# Shaping a minibinder against a Frondihabitans antitoxin-domain protein

The target was a Frondihabitans protein containing an antitoxin Xre/MbcA/ParS-like toxin-binding domain, and the sequence used may be only one domain of it.

Target sequence: MTDEDLGSWDEYVGPFYDTAGVLRLLRMSANDLESLVKIQGVLRLITGDGMVVYPAFQFGSDGTPLPHLREALNCLNSSPSHGWGDALWLNAPEDDLDGLTPAQALRTDRFEEALLFASQAGSVRLS

The site was mostly helical. It ran from the target's Trp9 and Tyr12, across Trp84, Gly85, Leu88 and Trp89, to Gln120, Val124 and Arg125, with loops around Gly48 and Glu94 at its edges. The binder had 63 residues and engaged the site mainly through helix 3, assisted by helix 2.

Starting binder: MDEIISRLEEMAKKSNDLKEFEELLQELFRILRDEELTREQKMRIKAIIMMIFDKVGPIMLSQ

Nothing here was measured: the structures were predicted, and each effect on binding was a computational judgment of the modelled interface. Every step made substitutions in the running best and was compared with it.

## The core of helix 3

Step 1, M43F/M50F, underperformed the starting design in silico by a wide margin. Binder Met43 had touched target Gln120 and Val124, whereas Phe43 kept only Gln120. Phe50 retained the methionine's contacts with target Gly85 and Trp89 and added Ala121, Val124 and Arg125. However, binder Arg39 and Asp54 lost their hydrogen bonds to the target, suggesting that the rigid rings disturbed the helix's seating. The starting design was kept.

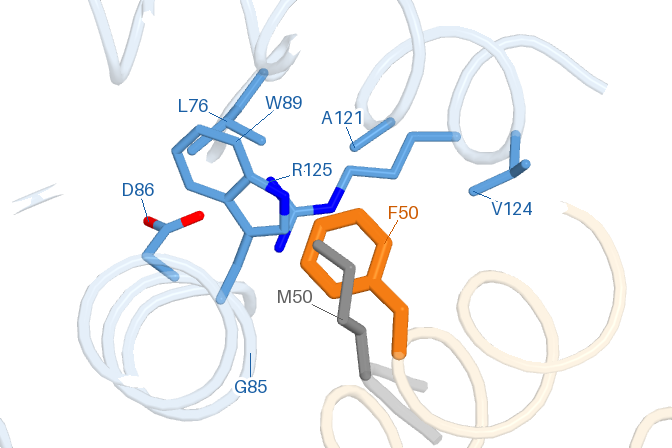
M50F is shown near target Gly85, Trp89 and Arg125, with the old side chain gray, the new one orange and target residues blue. Throughout, dashed lines are the polar contacts of just the one model drawn; the text counts only contacts that most of the models share.

In step 2, M43T/L61F outperformed the starting design in silico and became the running best. The compact Thr43 kept target Gln120 and Val124 and added Ala121. Binder Leu61 had rested against target Phe16 and Trp84, and Phe61 extended this to Trp9, Asp10 and Val13, plausibly because a broad ring suited that aromatic patch. Binder Lys42 also gained a salt bridge to target Asp96. Either substitution could have supplied the benefit.

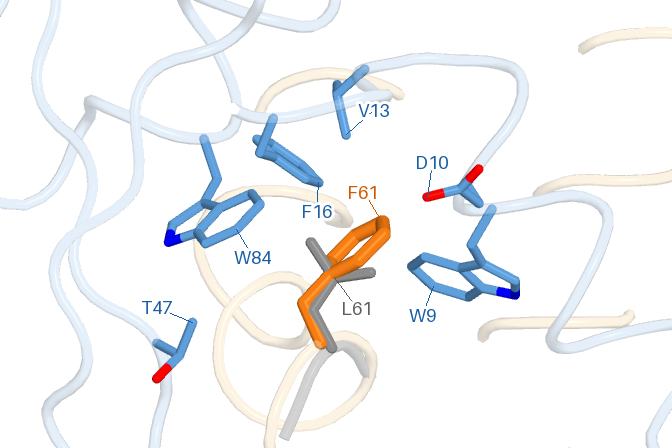
L61F is shown among target Trp9, Val13, Phe16 and Trp84.

A47V/F53M, step 3, outperformed that design in silico and replaced it. Binder Ala47 had reached only target Val124, while the larger Val47 also met Ala121 and Arg125. Met53 kept the phenylalanine's contacts with target Trp9, Tyr12, Trp84 and Leu88, exchanging Val13 for Gly85. Valine may have filled a gap and flexible methionine may have fitted the aromatic cluster more easily, but their contributions were not separated.

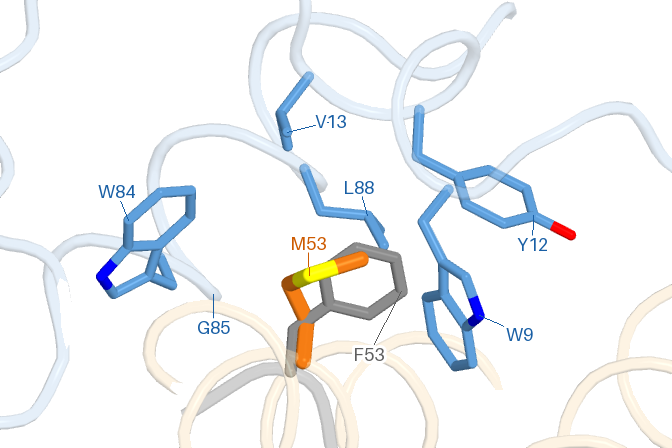
F53M is shown with target Trp9, Tyr12, Trp84, Gly85 and Leu88.

## The flanks and the C-terminal end

Step 4, D34E/V56I, matched the running best in silico and was not adopted. Binder position 34 had no stable contact with the target as either acid. Ile56 leaned on target Trp9 just as Val56 had, so its extra carbon found no new partner.

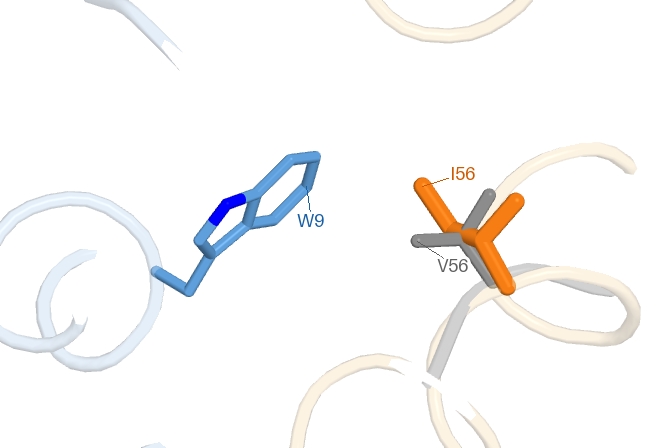
V56I is shown beside target Trp9.

Q26H/K46L likewise came out level in silico in step 5, leaving the running best in place. Binder Gln26 had been clear of the target, and His26 only grazed Tyr12. Leu46 gave up the lysine's salt bridge to target Glu94, but binder Lys42 formed one instead, which may have compensated.

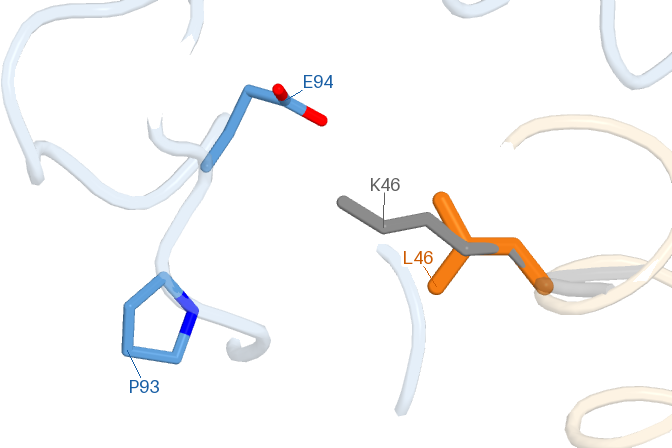
K46L is shown near target Pro93 and Glu94.

Step 6 combined V56I/G57S, which underperformed in silico and was discarded. Ile56 again lay against target Trp9, and Ser57 pressed on Trp84, which glycine had only brushed. Binder Pro58 lost Trp84, and Ser62 lost its hydrogen bonds to the backbone of target Gly48 and Asp49. Since V56I had been tolerated in step 4, serine was the likelier cause, perhaps by displacing the binder's tail.

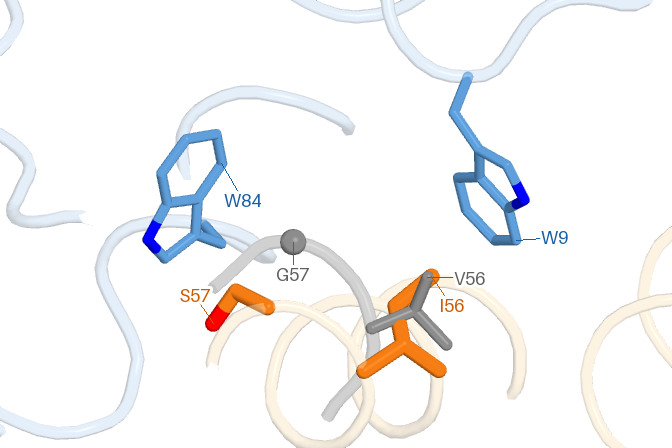
V56I/G57S is shown with target Trp9 and Trp84.

P58L/S62A underperformed in silico in step 7 and was also dropped. Binder Pro58 had touched target Trp84 and made a backbone hydrogen bond to Gly48, while Ser62 had bonded to the Gly48 and Asp49 backbone. Neither replacement held a lasting contact, and binder Met60 and Phe61 lost target Trp9. Proline's geometry and serine's hydroxyl may together have anchored this end.

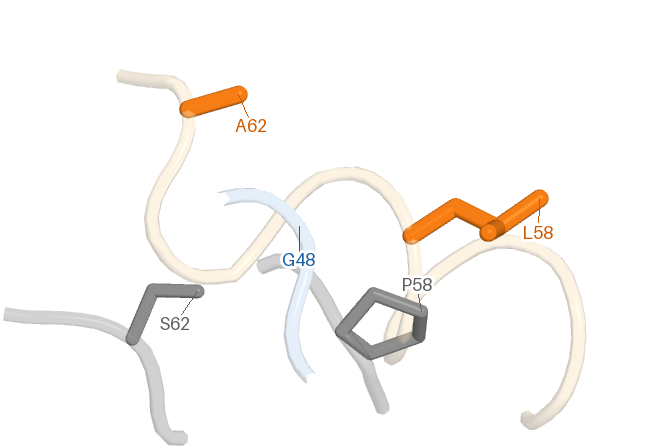
P58L/S62A is shown near target Gly48, with the old binder laid onto the new pose.

Step 8, E22L/Q63K, made no appreciable difference in silico and was not retained. On helix 2, Glu22 had lain against target Trp9, which Leu22 scarcely reached. In the binder's tail, Lys63 lost the backbone hydrogen bond that Gln63 had made with target Asp49. Both contacts appeared to be peripheral.

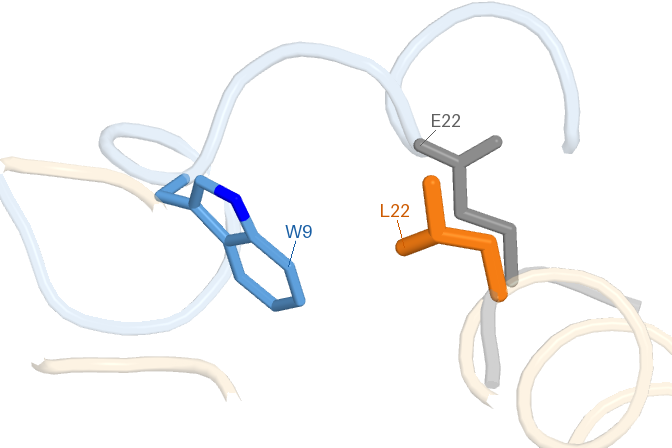
E22L is shown beside target Trp9.

## Around the target's Trp9 and Trp84

In step 9, M53S/V56F underperformed severely in silico and was rejected. Ser53 hydrogen-bonded to target Trp9 and still touched Trp84, but lacked methionine's reach to Tyr12, Gly85 and Leu88. Phe56, despite its size, made less contact with Trp9 than valine had. A small polar residue probably left the hydrophobic cluster underfilled, although Phe56 may have shared the blame.

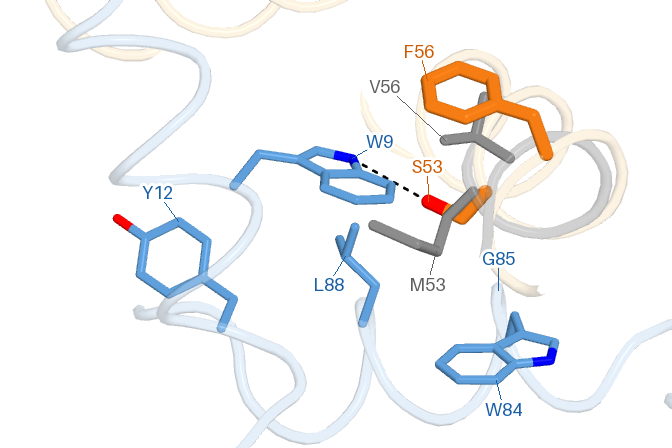
M53S/V56F is shown with target Trp9, Tyr12, Trp84 and Leu88.

R39Q/F61L, step 10, underperformed in silico and was set aside. Binder Arg39 had formed salt bridges with target Glu94 and Asp96, touched Phe117 and hydrogen-bonded to Gln120. The shorter, neutral Gln39 only skimmed Asp96 and Gln120. Leu61 picked up target Thr47 but surrendered Trp9 and Val13. Both ends of helix 3 lost contacts, so either change could have been responsible.

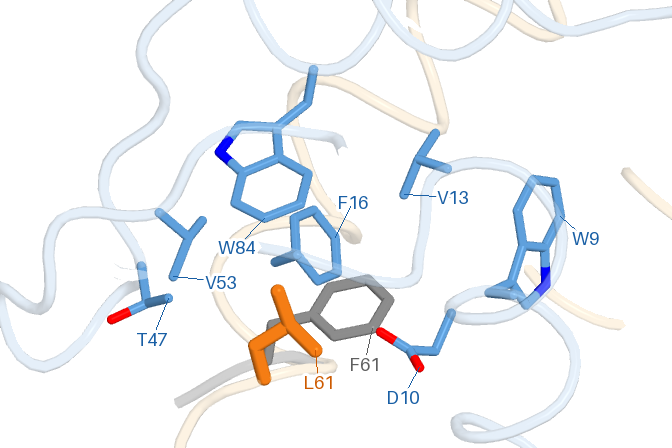
F61L is shown among target Trp9, Val13, Phe16, Thr47 and Trp84.

Step 11 introduced G57S/P58D, which underperformed in silico and was not kept. Ser57 again sat closer to target Trp84 than glycine had, while Asp58 lost proline's contacts with Gly48 and Trp84. As in step 7, binder Met60 and Phe61 left target Trp9. That shared pattern suggested that proline helped position the helix end, though serine was itself already suspect.

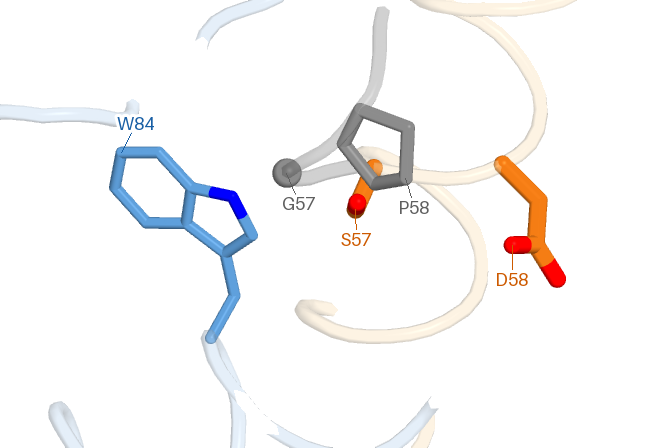
G57S/P58D is shown near target Trp84, with the old binder laid onto the new pose.

## The Trp89 surface and its neighbours

With T43Y/M50E, step 12 underperformed in silico, so the running best stood. Tyr43 hydrogen-bonded to target Gln120 but lost threonine's contact with Val124. Glu50 stayed against target Gly85 and Trp89 and added a salt bridge to Arg125, while binder Arg39 lost Glu94 and Phe117. The new polar bonds may not have repaid the cost of partly burying a charge and accommodating a ring.

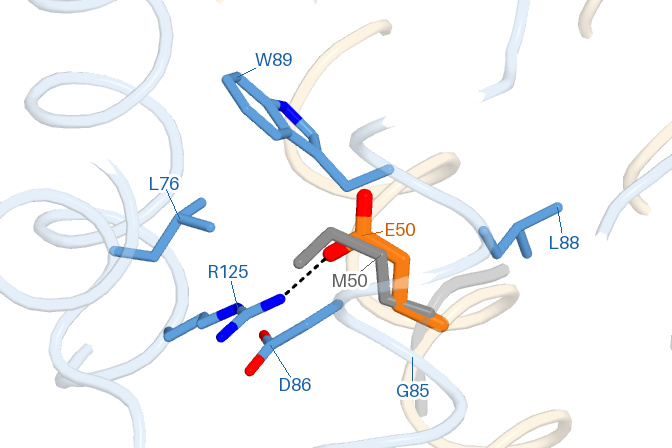
M50E is shown with target Gly85, Trp89 and Arg125.

Step 13, R33Y/K42R, performed on a par with the running best in silico and was not carried forward. Binder Arg33 had no persistent partner, whereas Tyr33 hydrogen-bonded to the backbone of target Pro93. Arg42 extended the lysine's salt bridge with target Asp96 to Glu94 and Asp95. These additions brought no predicted gain in binding, possibly because water competes well for exposed polar groups.

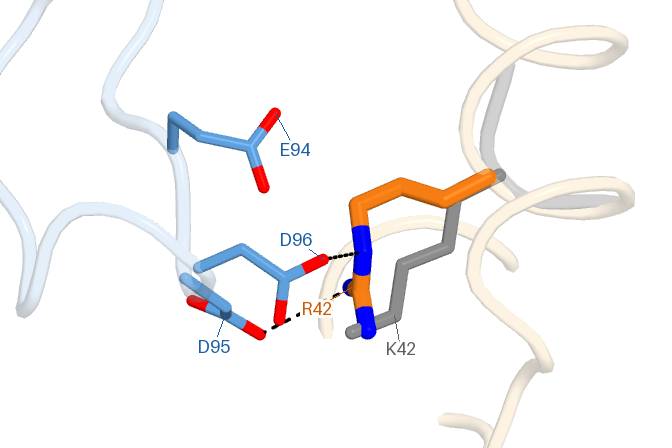
K42R is shown facing target Glu94, Asp95 and Asp96.

E22P/M50I underperformed in silico in step 14 and was abandoned. Pro22 touched target Met1 in place of Trp9, and proline can strain a helix. Ile50 kept target Gly85 and Trp89 and added Leu88, but binder Met53 lost Tyr12. Branching near the backbone may have fitted poorly at position 50, though the proline confounded that reading.

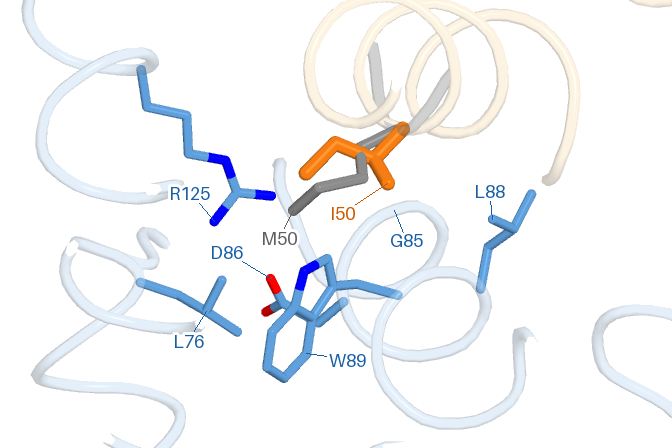
M50I is shown with target Gly85, Leu88 and Trp89.

In step 15, R44F/M50V underperformed heavily in silico and went no further. Phe44 settled against target Val124, which arginine had hardly touched, while binder Thr43 lost that contact. Val50 still met target Gly85 and Trp89, so the contacts did not explain the size of the drop. Methionine's long, unbranched chain may have fitted best here, but no replacement was tested alone.

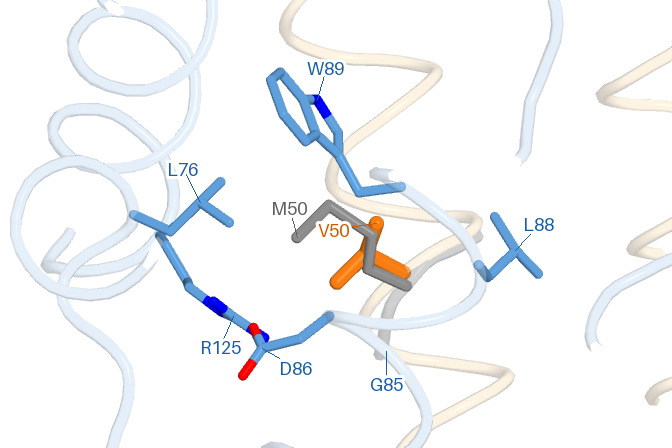
M50V is shown with target Gly85, Leu88 and Trp89.

## Where helices 2 and 3 meet the target's Leu88

Step 16, F29Y/G57A, neither outperformed nor underperformed in silico, and the running best was unchanged. Binder Phe29 had rested on target Tyr12, while Tyr29 made only glancing contact with Tyr12 and Leu88. Ala57 touched target Trp84 without breaking the tail's hydrogen bonds. Position 57 therefore seemed to have room for a methyl group, and serine's extra hydroxyl may have been the earlier difficulty.

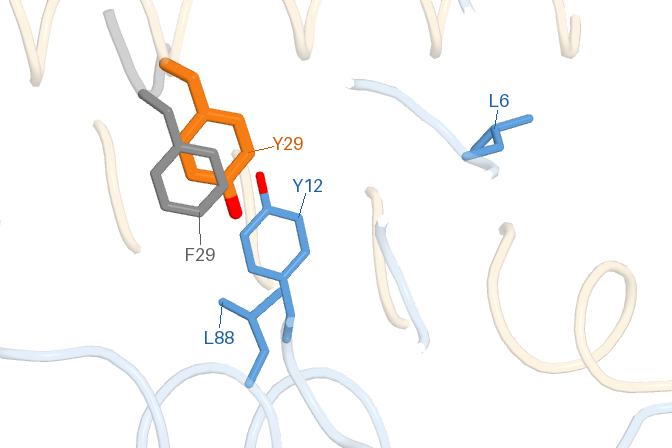
F29Y is shown near target Tyr12 and Leu88.

K46R/I49A outperformed in silico in step 17 and became the running best. Arg46 kept the lysine's salt bridge to target Glu94, lay against Trp89 and Ala92, and hydrogen-bonded to the backbone of Trp89, Ala92 and Pro93. Its guanidinium group was well suited to a cluster of carbonyls. Ala49 largely withdrew from target Leu88, which isoleucine had covered, and binder Leu25 and Phe29 gained that contact. Shrinking position 49 may have let helix 2 approach, but neither substitution could be credited alone.

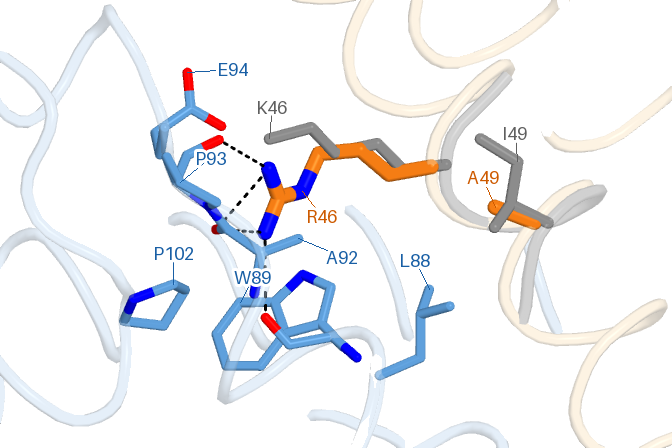
K46R/I49A is shown with target Leu88, Trp89, Ala92, Pro93 and Glu94.

Step 18, F21I/L25E, underperformed the new running best in silico and was discarded. Binder Phe21 had only brushed target Trp9, but Leu25 had nestled among Trp9, Tyr12 and Leu88. Neither replacement stayed in contact, and binder Phe29 shifted from target Tyr12 and Leu88 to Leu6 and Trp9. Placing a charge against this hydrophobic surface was the more plausible cause.

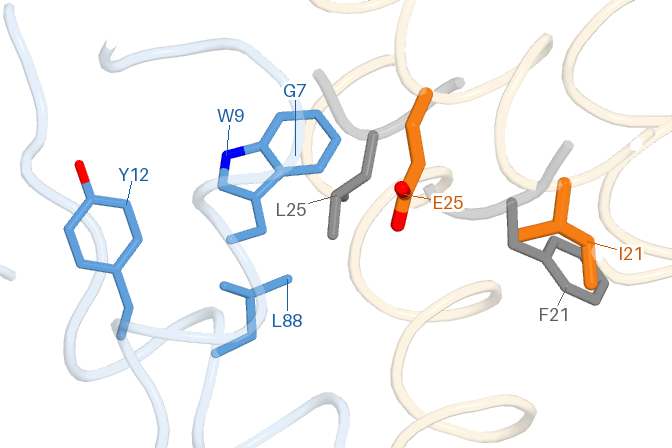
F21I/L25E is shown near target Trp9, Tyr12 and Leu88.

## What the target wanted from a binder

The best design overall came from step 17 and carried M43T/K46R/A47V/I49A/F53M/L61F. It greatly outperformed the starting design in silico, and its interface was predicted with confidence.

Final binder: MDEIISRLEEMAKKSNDLKEFEELLQELFRILRDEELTREQKTRIRVIAMMIMDKVGPIMFSQ

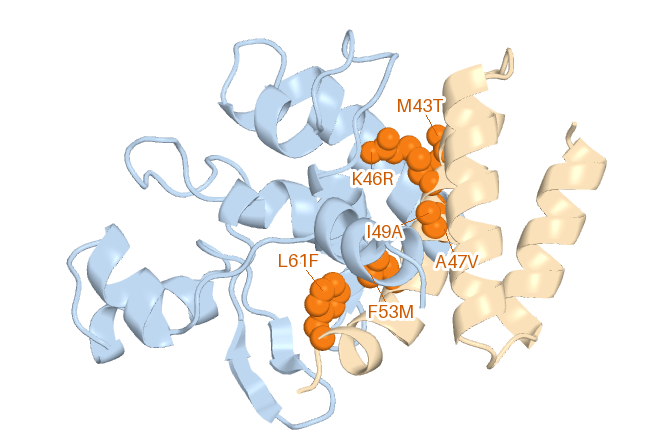
The whole final complex is shown with the target pale blue, the binder pale orange and side chains that differ from the start as orange spheres.

The predictions favored substantial hydrophobic side chains around the target's Trp9, Tyr12, Trp84 and Leu88, supplied by binder Leu25, Phe29, Met53 and Phe61, with a small residue at 49. They favored methionine at 50 over target Gly85 and Trp89, and compact Thr43 and Val47 against Ala121 and Val124.

At the target's acidic loop, the preferred design placed arginine at binder positions 39 and 46, the latter also bonding to the backbone, with Lys42 alongside. Binder Asp54 paired with target Arg125, though it was never varied. Pro58 and Ser62 tied the C-terminal end to the target's Gly48 loop.

The predictions disfavored designs with aromatic rings at binder position 43, Phe, Glu, Ile or Val at 50, serine at 53 or 57, glutamate at 25, or the loss of Arg39 or Pro58. Because substitutions came in pairs, these preferences remained inferences. Extra contacts alone did not ensure better predicted binding, particularly when neighbouring residues lost theirs.